The starting design was a minibinder with two helices, and had this sequence: QKKSEEELLEEFFKEVREKFPPLIKEAREKVKSSSPSEKKRALKELIIALNQIAPEALAEVYEKFLKANQ

Its target was a DUF4143 domain-containing protein from Methanomicrobia: MDTGLRNVVSFKFSEDIGRAIENLVFIELKRRSSQTEIYYWKNRGEVDFVIKNGMKVEELIQVCYSINEETEKREVRALVAALDEFGLVEGLIITDDIEREEEIGGRRIVFMPLWKWLLEAP

Modelled complex:
């Protein structure tokens, strides 16, 4: 047993895919820019990725691969709260299959499938 | 352990930095004219390939980097 990492992966088979997706998003963000600082936000909710370039927070990204009505409401509320906190007008939710945009309180919430974000983004 | 988290993250990033760019480049070339469903399959294949090169470190990387803002 090296650091316990193998045990966590072994014992959480169904979460391995979810964790791999979050790690895939993380490594892709680092591939797009090695200078990017990436944070997790927890305050009036939780947001998976806070992208900071220098002193400026530039992007907020949720990963919600399996969306239902209850999880969507929670993820959107958290994202809107973070957008307000950092003074941003647009946030992203990476999903399995949902592609749409919503406007909430003057903030634009973009839902984008992982395959599109990863394989079609610049 | 003194060589735990940061050393594991460095080893993980070394592996990923070397192996991920060719994997994603191949996936993007494979699906340039493909349907959304074919792109979703290519995504699944990419995830499987990535997990095979560094499966033990993935959970650690997620927790370490995301906790930095806690």
């Amino acid at each position: 047993m090296d650091t316990g990492l193998r045990n966590v992966v072994s014992f959480k088979f169904s979460e391995d895919i979810g964790r791999a997706i979050e790690n895939l998003v993380f490594i892709e963000l680092k591939r797009r820019s090695s200078q990017t600082e990436i944070y997790y936000w927890k305050n009036r909710g939780e947001v998976d990725f806070v992208i900071k370039n220098g002193m400026k927070v530039e992007e907020l990204i949720q990963v919600c691969y399996s969306i239902n009505e209850e999880t969507e409401k929670r993820e959107v509320r958290a994202l809107v709260a973070a957008l307000d906190e950092f003074g941003l007008v647009e946030g992203l939710i990476i999903t399995d299959d949902i592609e749409r945009e919503e406007e909430i309180g003057g903030r634009r919430i973009v839902f984008m499938p992982l395959w599109k974000w990863l394989l079609e983004a610049p | 352990q003194k060589k735990s988290e940061e050393e594991l993250l460095e080893e993980f990033f070394k592996e990923v930095r070397e192996k991920f760019p060719p994997l994603i480049k191949e996936a993007r070339e494979k699906v340039k004219s493909s349907s959304p469903s074919e792109k979703k399959r290519a995504l699944k294949e990419l995830i499987i390939a990535l997990n095979q090169i560094a499966p033990e470190a993935l959970a650690e990387v997620y927790e370490k980097f995301l906790k930095a803002n806690q």

Every structure and every effect on binding described here came from computation, not experiment.

On the binder's first helix, Phe20 lay against target Leu24, Ile27, Glu28 and Arg31, while Arg28 formed a salt bridge with target Glu28. On its second helix, Lys39, Lys40 and Leu43 gathered around target Trp115, with the lysines also reaching acidic target residues.

Predicted binding by the p.Phe20Glu + p.Ala57Asp variant trailed far behind that of the starting design. No reliable pose emerged. Binder Ala57 had made no lasting contact, so the likelier cause was replacing Phe20's ring with a negative charge beside target Leu24, Ile27 and Glu28.

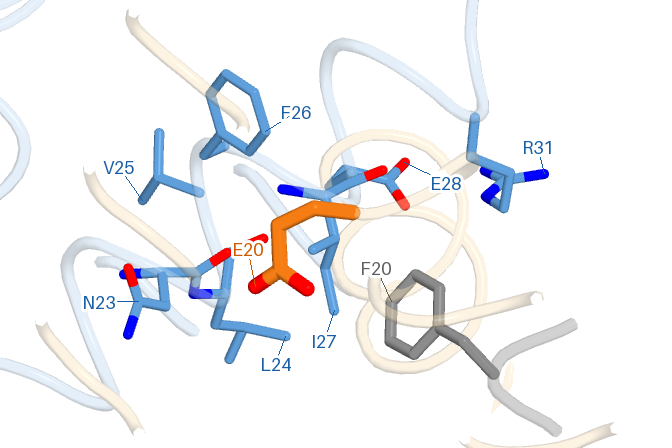
The p.Phe20Glu swap overlaid on the earlier pose, with the old side chain gray, the new one orange, and target residues including Leu24, Ile27 and Glu28 blue. Each close-up shows one of several predicted models, with close polar atoms joined by dashes; the description keeps to bonds found in a majority of the models.

The variant p.Phe12Met + p.Phe20Tyr was computed to bind more tightly than the starting design and became the best design so far. Binder Tyr20 kept the ring's contacts and added a hydrogen bond to target Glu28, while Met12 gave up target Ile27. The hydroxyl plausibly helped, though neither swap was tested alone. The pose also shifted: binder Lys39 reached target Leu119, and binder Leu46 and Leu50 lost their packing.

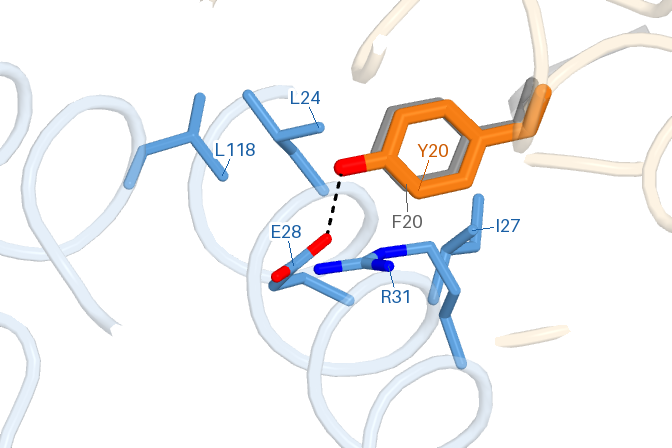
The p.Phe20Tyr swap beside target Leu24, Ile27, Glu28 and Arg31.

For modelled binding, p.Lys40Phe + p.Gln70Trp was highly detrimental, and the binder could not be placed reliably. Binder Lys40 had rested on target Trp115 and paired with target Asp96 and Asp97, salt bridges that phenylalanine cannot make. Their loss probably mattered more than changing the binder's terminal Gln70, which had no regular partner.

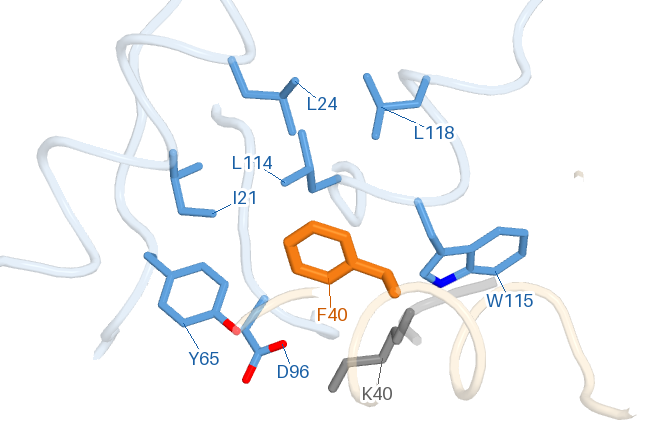
The p.Lys40Phe swap with target Asp96, Leu114 and Trp115.

When the binder carried p.Lys40Arg + p.Pro55Phe + p.Glu60Arg + p.Tyr62Asp, its predicted affinity fell sharply. It adopted a different pose, in which Arg40 held no stable contact despite keeping the positive charge. Binder Phe55 met target Phe13, but position 62 lost target Arg19. With so many swaps, arginine alone could not be blamed.

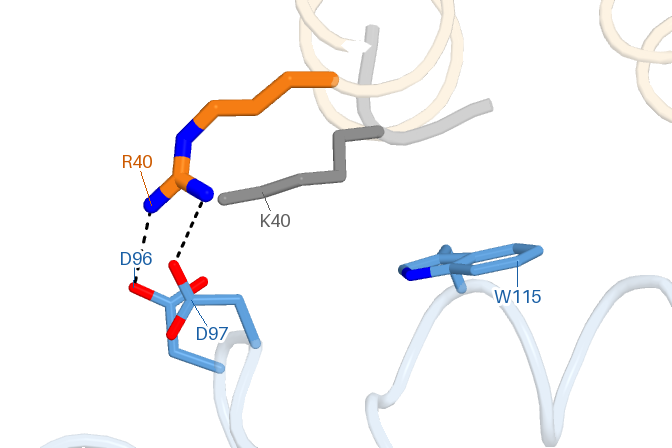
The p.Lys40Arg swap with target Asp96, Asp97 and Trp115.

Computed binding after p.Lys40Glu + p.Tyr62Val was much weaker. Binder Glu40 kept none of the lysine's contacts, presumably because the target's aspartates repelled it. Binder Val62 only brushed target Asn23, whereas the tyrosine had leaned on target Arg19.

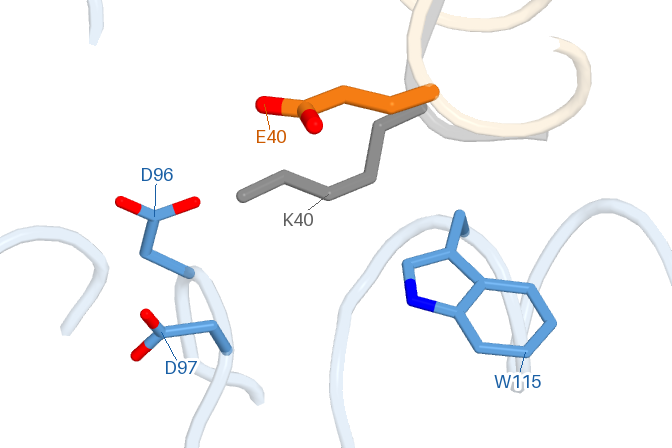
The p.Lys40Glu swap with target Asp96, Asp97 and Trp115.

The p.Glu56Trp variant was probably indistinguishable from the best design so far in predicted binding, and was not kept. The tryptophan reached from the second helix to target Phe13, where the glutamate had found no partner. An added contact evidently did not guarantee a gain.

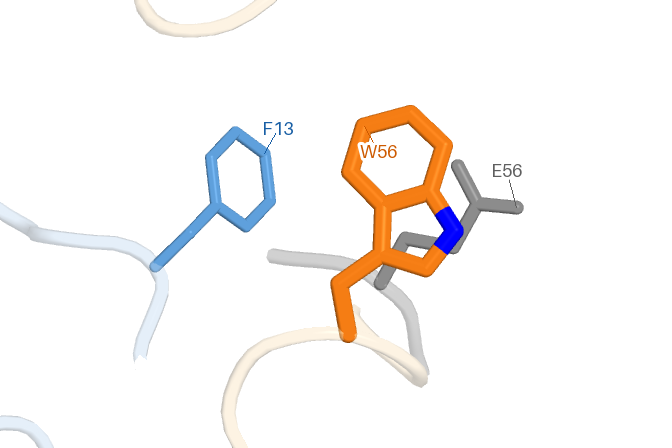
The p.Glu56Trp swap near target Phe13, with the old binder overlaid on the new pose.

Modelled binding by p.Tyr20Arg + p.Leu43Met fell far short of the best design so far, with no trustworthy pose. Arginine likely suited target Leu24 and Ile27 poorly and brought a like charge near target Arg31. Methionine may also have disturbed the packing against target Leu114 and Trp115.

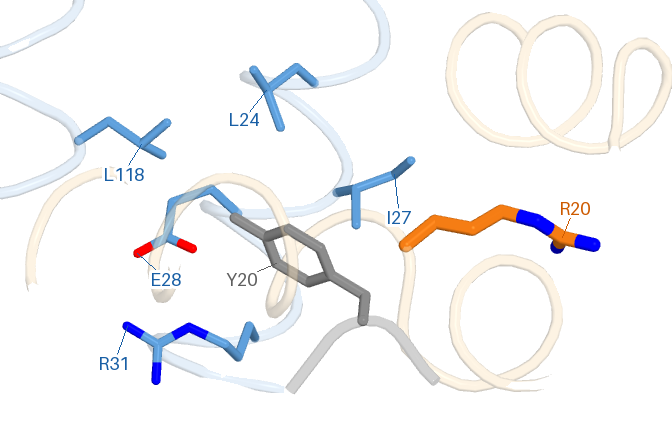
The p.Tyr20Arg swap overlaid on the earlier pose, near target Leu24, Ile27 and Arg31.

The variant p.Tyr20Lys + p.Arg28Asp was predicted to bind far more loosely, and its placement was uncertain. Besides the aromatic ring, it removed binder Arg28, which had paired with target Glu28 and hydrogen-bonded to the target backbone at Leu118 and Ala121. A short, acidic aspartate could hardly fill either role.

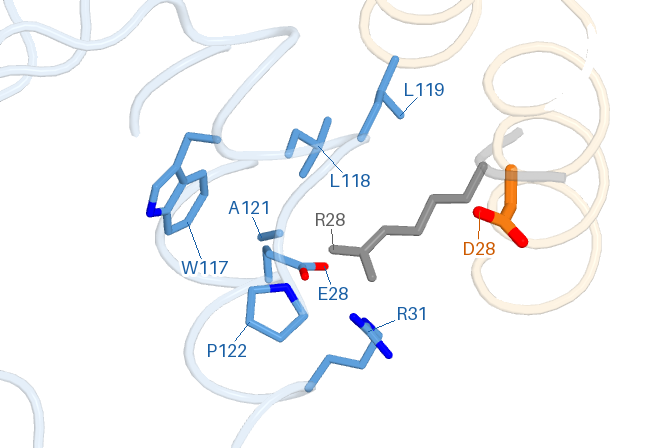
The p.Arg28Asp swap overlaid on the earlier pose, near target Glu28, Leu118 and Ala121.

For computed binding, p.Lys40Ile + p.Tyr62Phe was very harmful, leaving no dependable pose. Binder position 62, which had touched target Arg19, shed only a hydroxyl. Suspicion therefore fell mainly on the lost charge opposite target Asp96 and Asp97.

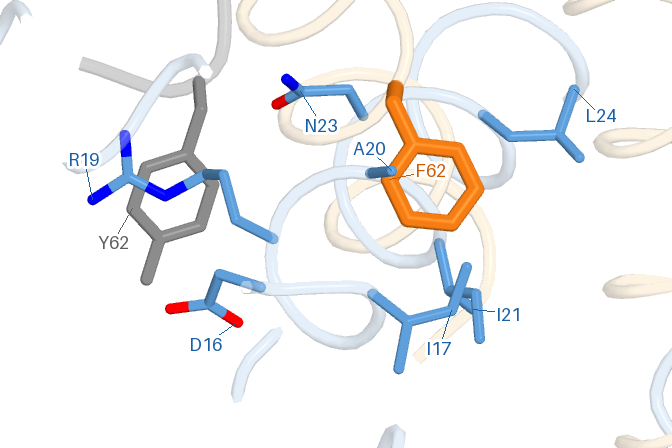
The p.Tyr62Phe swap overlaid on the earlier pose, near target Arg19 and Asn23.

With p.Arg28Gln + p.Lys30Arg + p.Asn51Arg + p.Phe65Tyr, expected affinity dropped steeply and no convincing pose was found. Among the replaced binder residues, only Arg28 had consistently engaged the target. Neutral glutamine could not preserve its salt bridge, which may explain the drop.

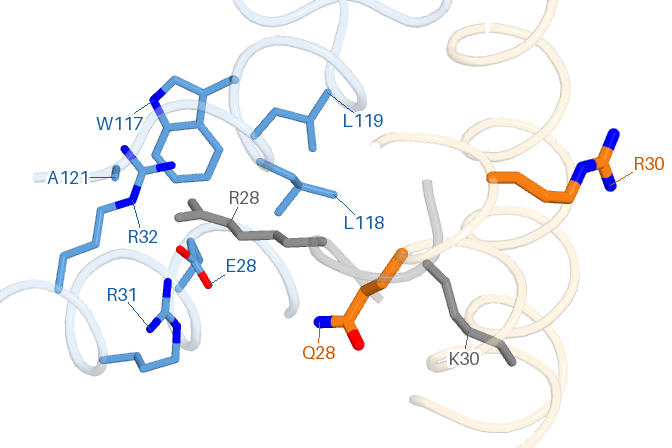
The p.Arg28Gln + p.Lys30Arg swaps with target Glu28, Arg31 and Leu118.

Predicted binding after p.Glu63Asp was about the same, and the swap was dropped. This second-helix position kept its charge and went from no lasting contact to grazing target Arg19. Binder Val31 lost target Leu119 without evident cost.

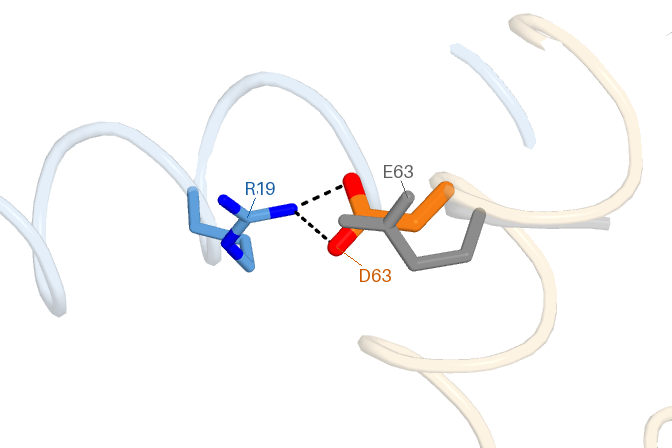
The p.Glu63Asp swap near target Arg19.

The p.Ala42Pro variant was modelled as far looser than the best design so far and had no settled pose. Binder Ala42 had only skimmed target Leu119, so contacts explained little. Proline lacks the backbone hydrogen a helix needs, and probably distorted the stretch carrying binder Lys39, Lys40 and Leu43.

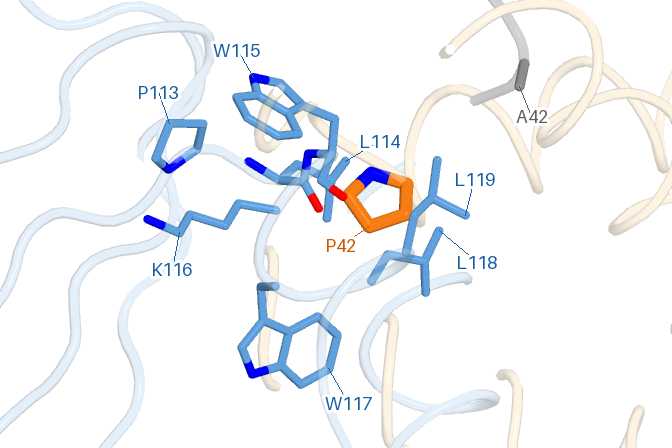
The p.Ala42Pro swap overlaid on the earlier pose, near target Trp115, Leu118 and Leu119.

Predicted binding by p.Phe13Ile + p.Leu50Phe surpassed that of the best design so far, and both swaps were kept. Binder Leu50 had scarcely reached target Leu24, whereas the larger Phe50 settled against target Asn23, Leu24 and Ile27. Binder position 13 had no firm contact before or after, so fuller packing by the new ring was the likelier explanation. Binder Lys39 meanwhile lost target Leu119.

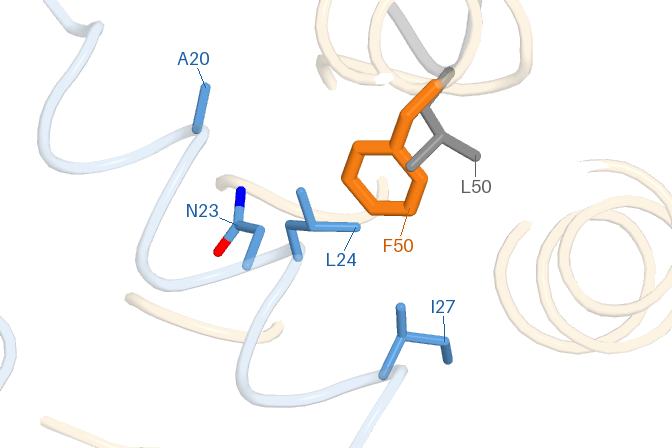
The p.Leu50Phe swap beside target Asn23, Leu24 and Ile27.

The variant p.Pro55Lys was computed to bind more tightly still and was carried forward. The position merely traded a faint touch on target Val9 for one on target Phe13, while binder Met12 gained target Phe11. Removing a proline may have steadied the second helix, since the lysine's own contact offered little explanation.

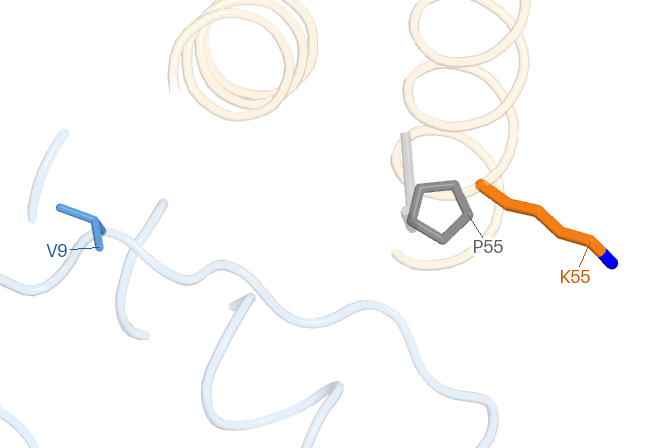
The p.Pro55Lys swap near target Val9.

For predicted binding, p.Ser34Lys + p.Leu43Val + p.Asn51Arg + p.Leu58His was beneficial, and all were retained. Binder Val43 kept target Leu114 and Trp115 and added Leu118 and Leu119 of the same hydrophobic patch. Binder Asn51 had just brushed target Ala20, but the longer Arg51 lay along target Glu15 and Ala20 and hydrogen-bonded to the target backbone at Ser14 and Glu15.

Either could account for the gain, since binder Lys34, in a loop, had no stable partner and His58 lost target Phe13. Other contacts changed too: binder Ile47 met target Ile21, for example, and binder Lys39 regained target Leu119. Arg51 had also appeared in a much poorer variant, a reminder that one combination cannot settle the worth of each swap.

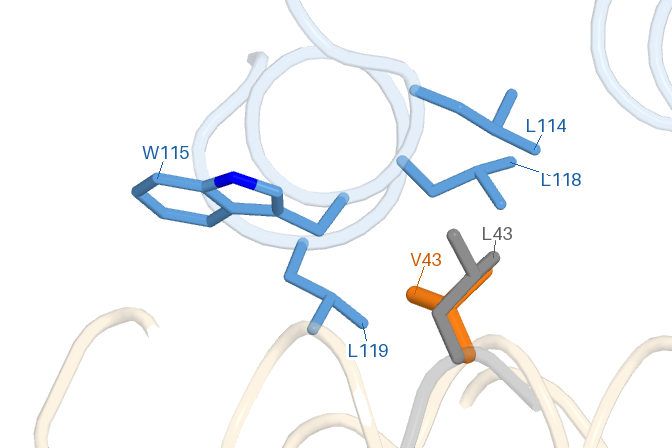
The p.Leu43Val swap beside target Leu114, Trp115, Leu118 and Leu119.

When the binder carried p.Ala54Met, its expected affinity held steady, and the swap was not adopted. Unlike the alanine, Met54 reached target Phe11 and Asn23. However, binder Arg17 lost target Ile27 and binder Arg51 lost its hydrogen bond to target Ser14, perhaps cancelling the benefit.

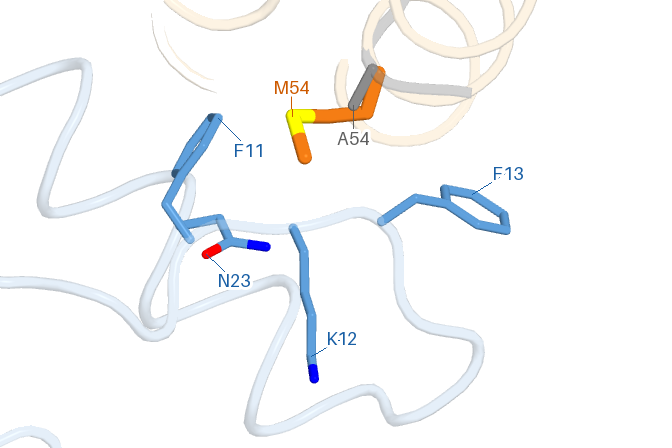
The p.Ala54Met swap near target Phe11 and Asn23.

The best design overall carried p.Phe12Met + p.Phe13Ile + p.Phe20Tyr + p.Ser34Lys + p.Leu43Val + p.Leu50Phe + p.Asn51Arg + p.Pro55Lys + p.Leu58His. Its interface was confidently modelled, and its predicted binding far exceeded that of the start.

Its sequence was: QKKSEEELLEEMIKEVREKYPPLIKEAREKVKSKSPSEKKRAVKELIIAFRQIAKEAHAEVYEKFLKANQ

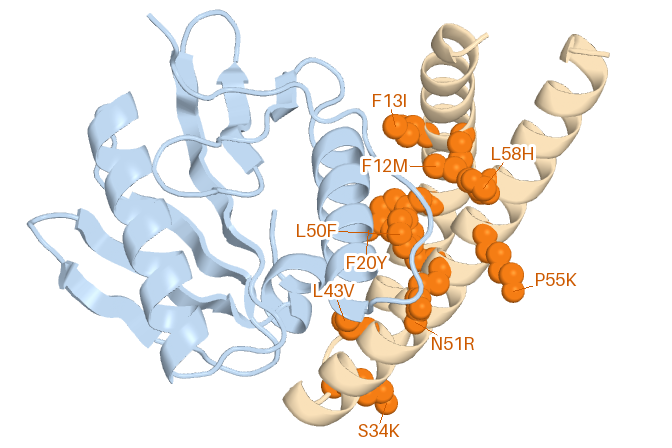
The final complex, with the target pale blue, the binder pale orange, and side chains that differ from the start as orange spheres.

The predictions favored a binder that covered both the target's Leu24 and Ile27 surface and its patch around Trp115. The former suited aromatic rings at binder positions 20 and 50, with tyrosine at 20 also bonding to target Glu28. The latter suited a compact hydrophobic residue, valine, at binder position 43. Around them, the favored binder residues were long and positive: Lys40 for target Asp96 and Asp97, Arg28 for target Glu28 and nearby backbone, and Arg51 for the target backbone at Ser14 and Glu15.

The predictions argued against a charge at binder position 20 and against replacing binder Arg28 or Lys40, although those swaps always came with others. Single swaps at binder positions 42 and 55 both favored keeping proline out of the body of the second helix.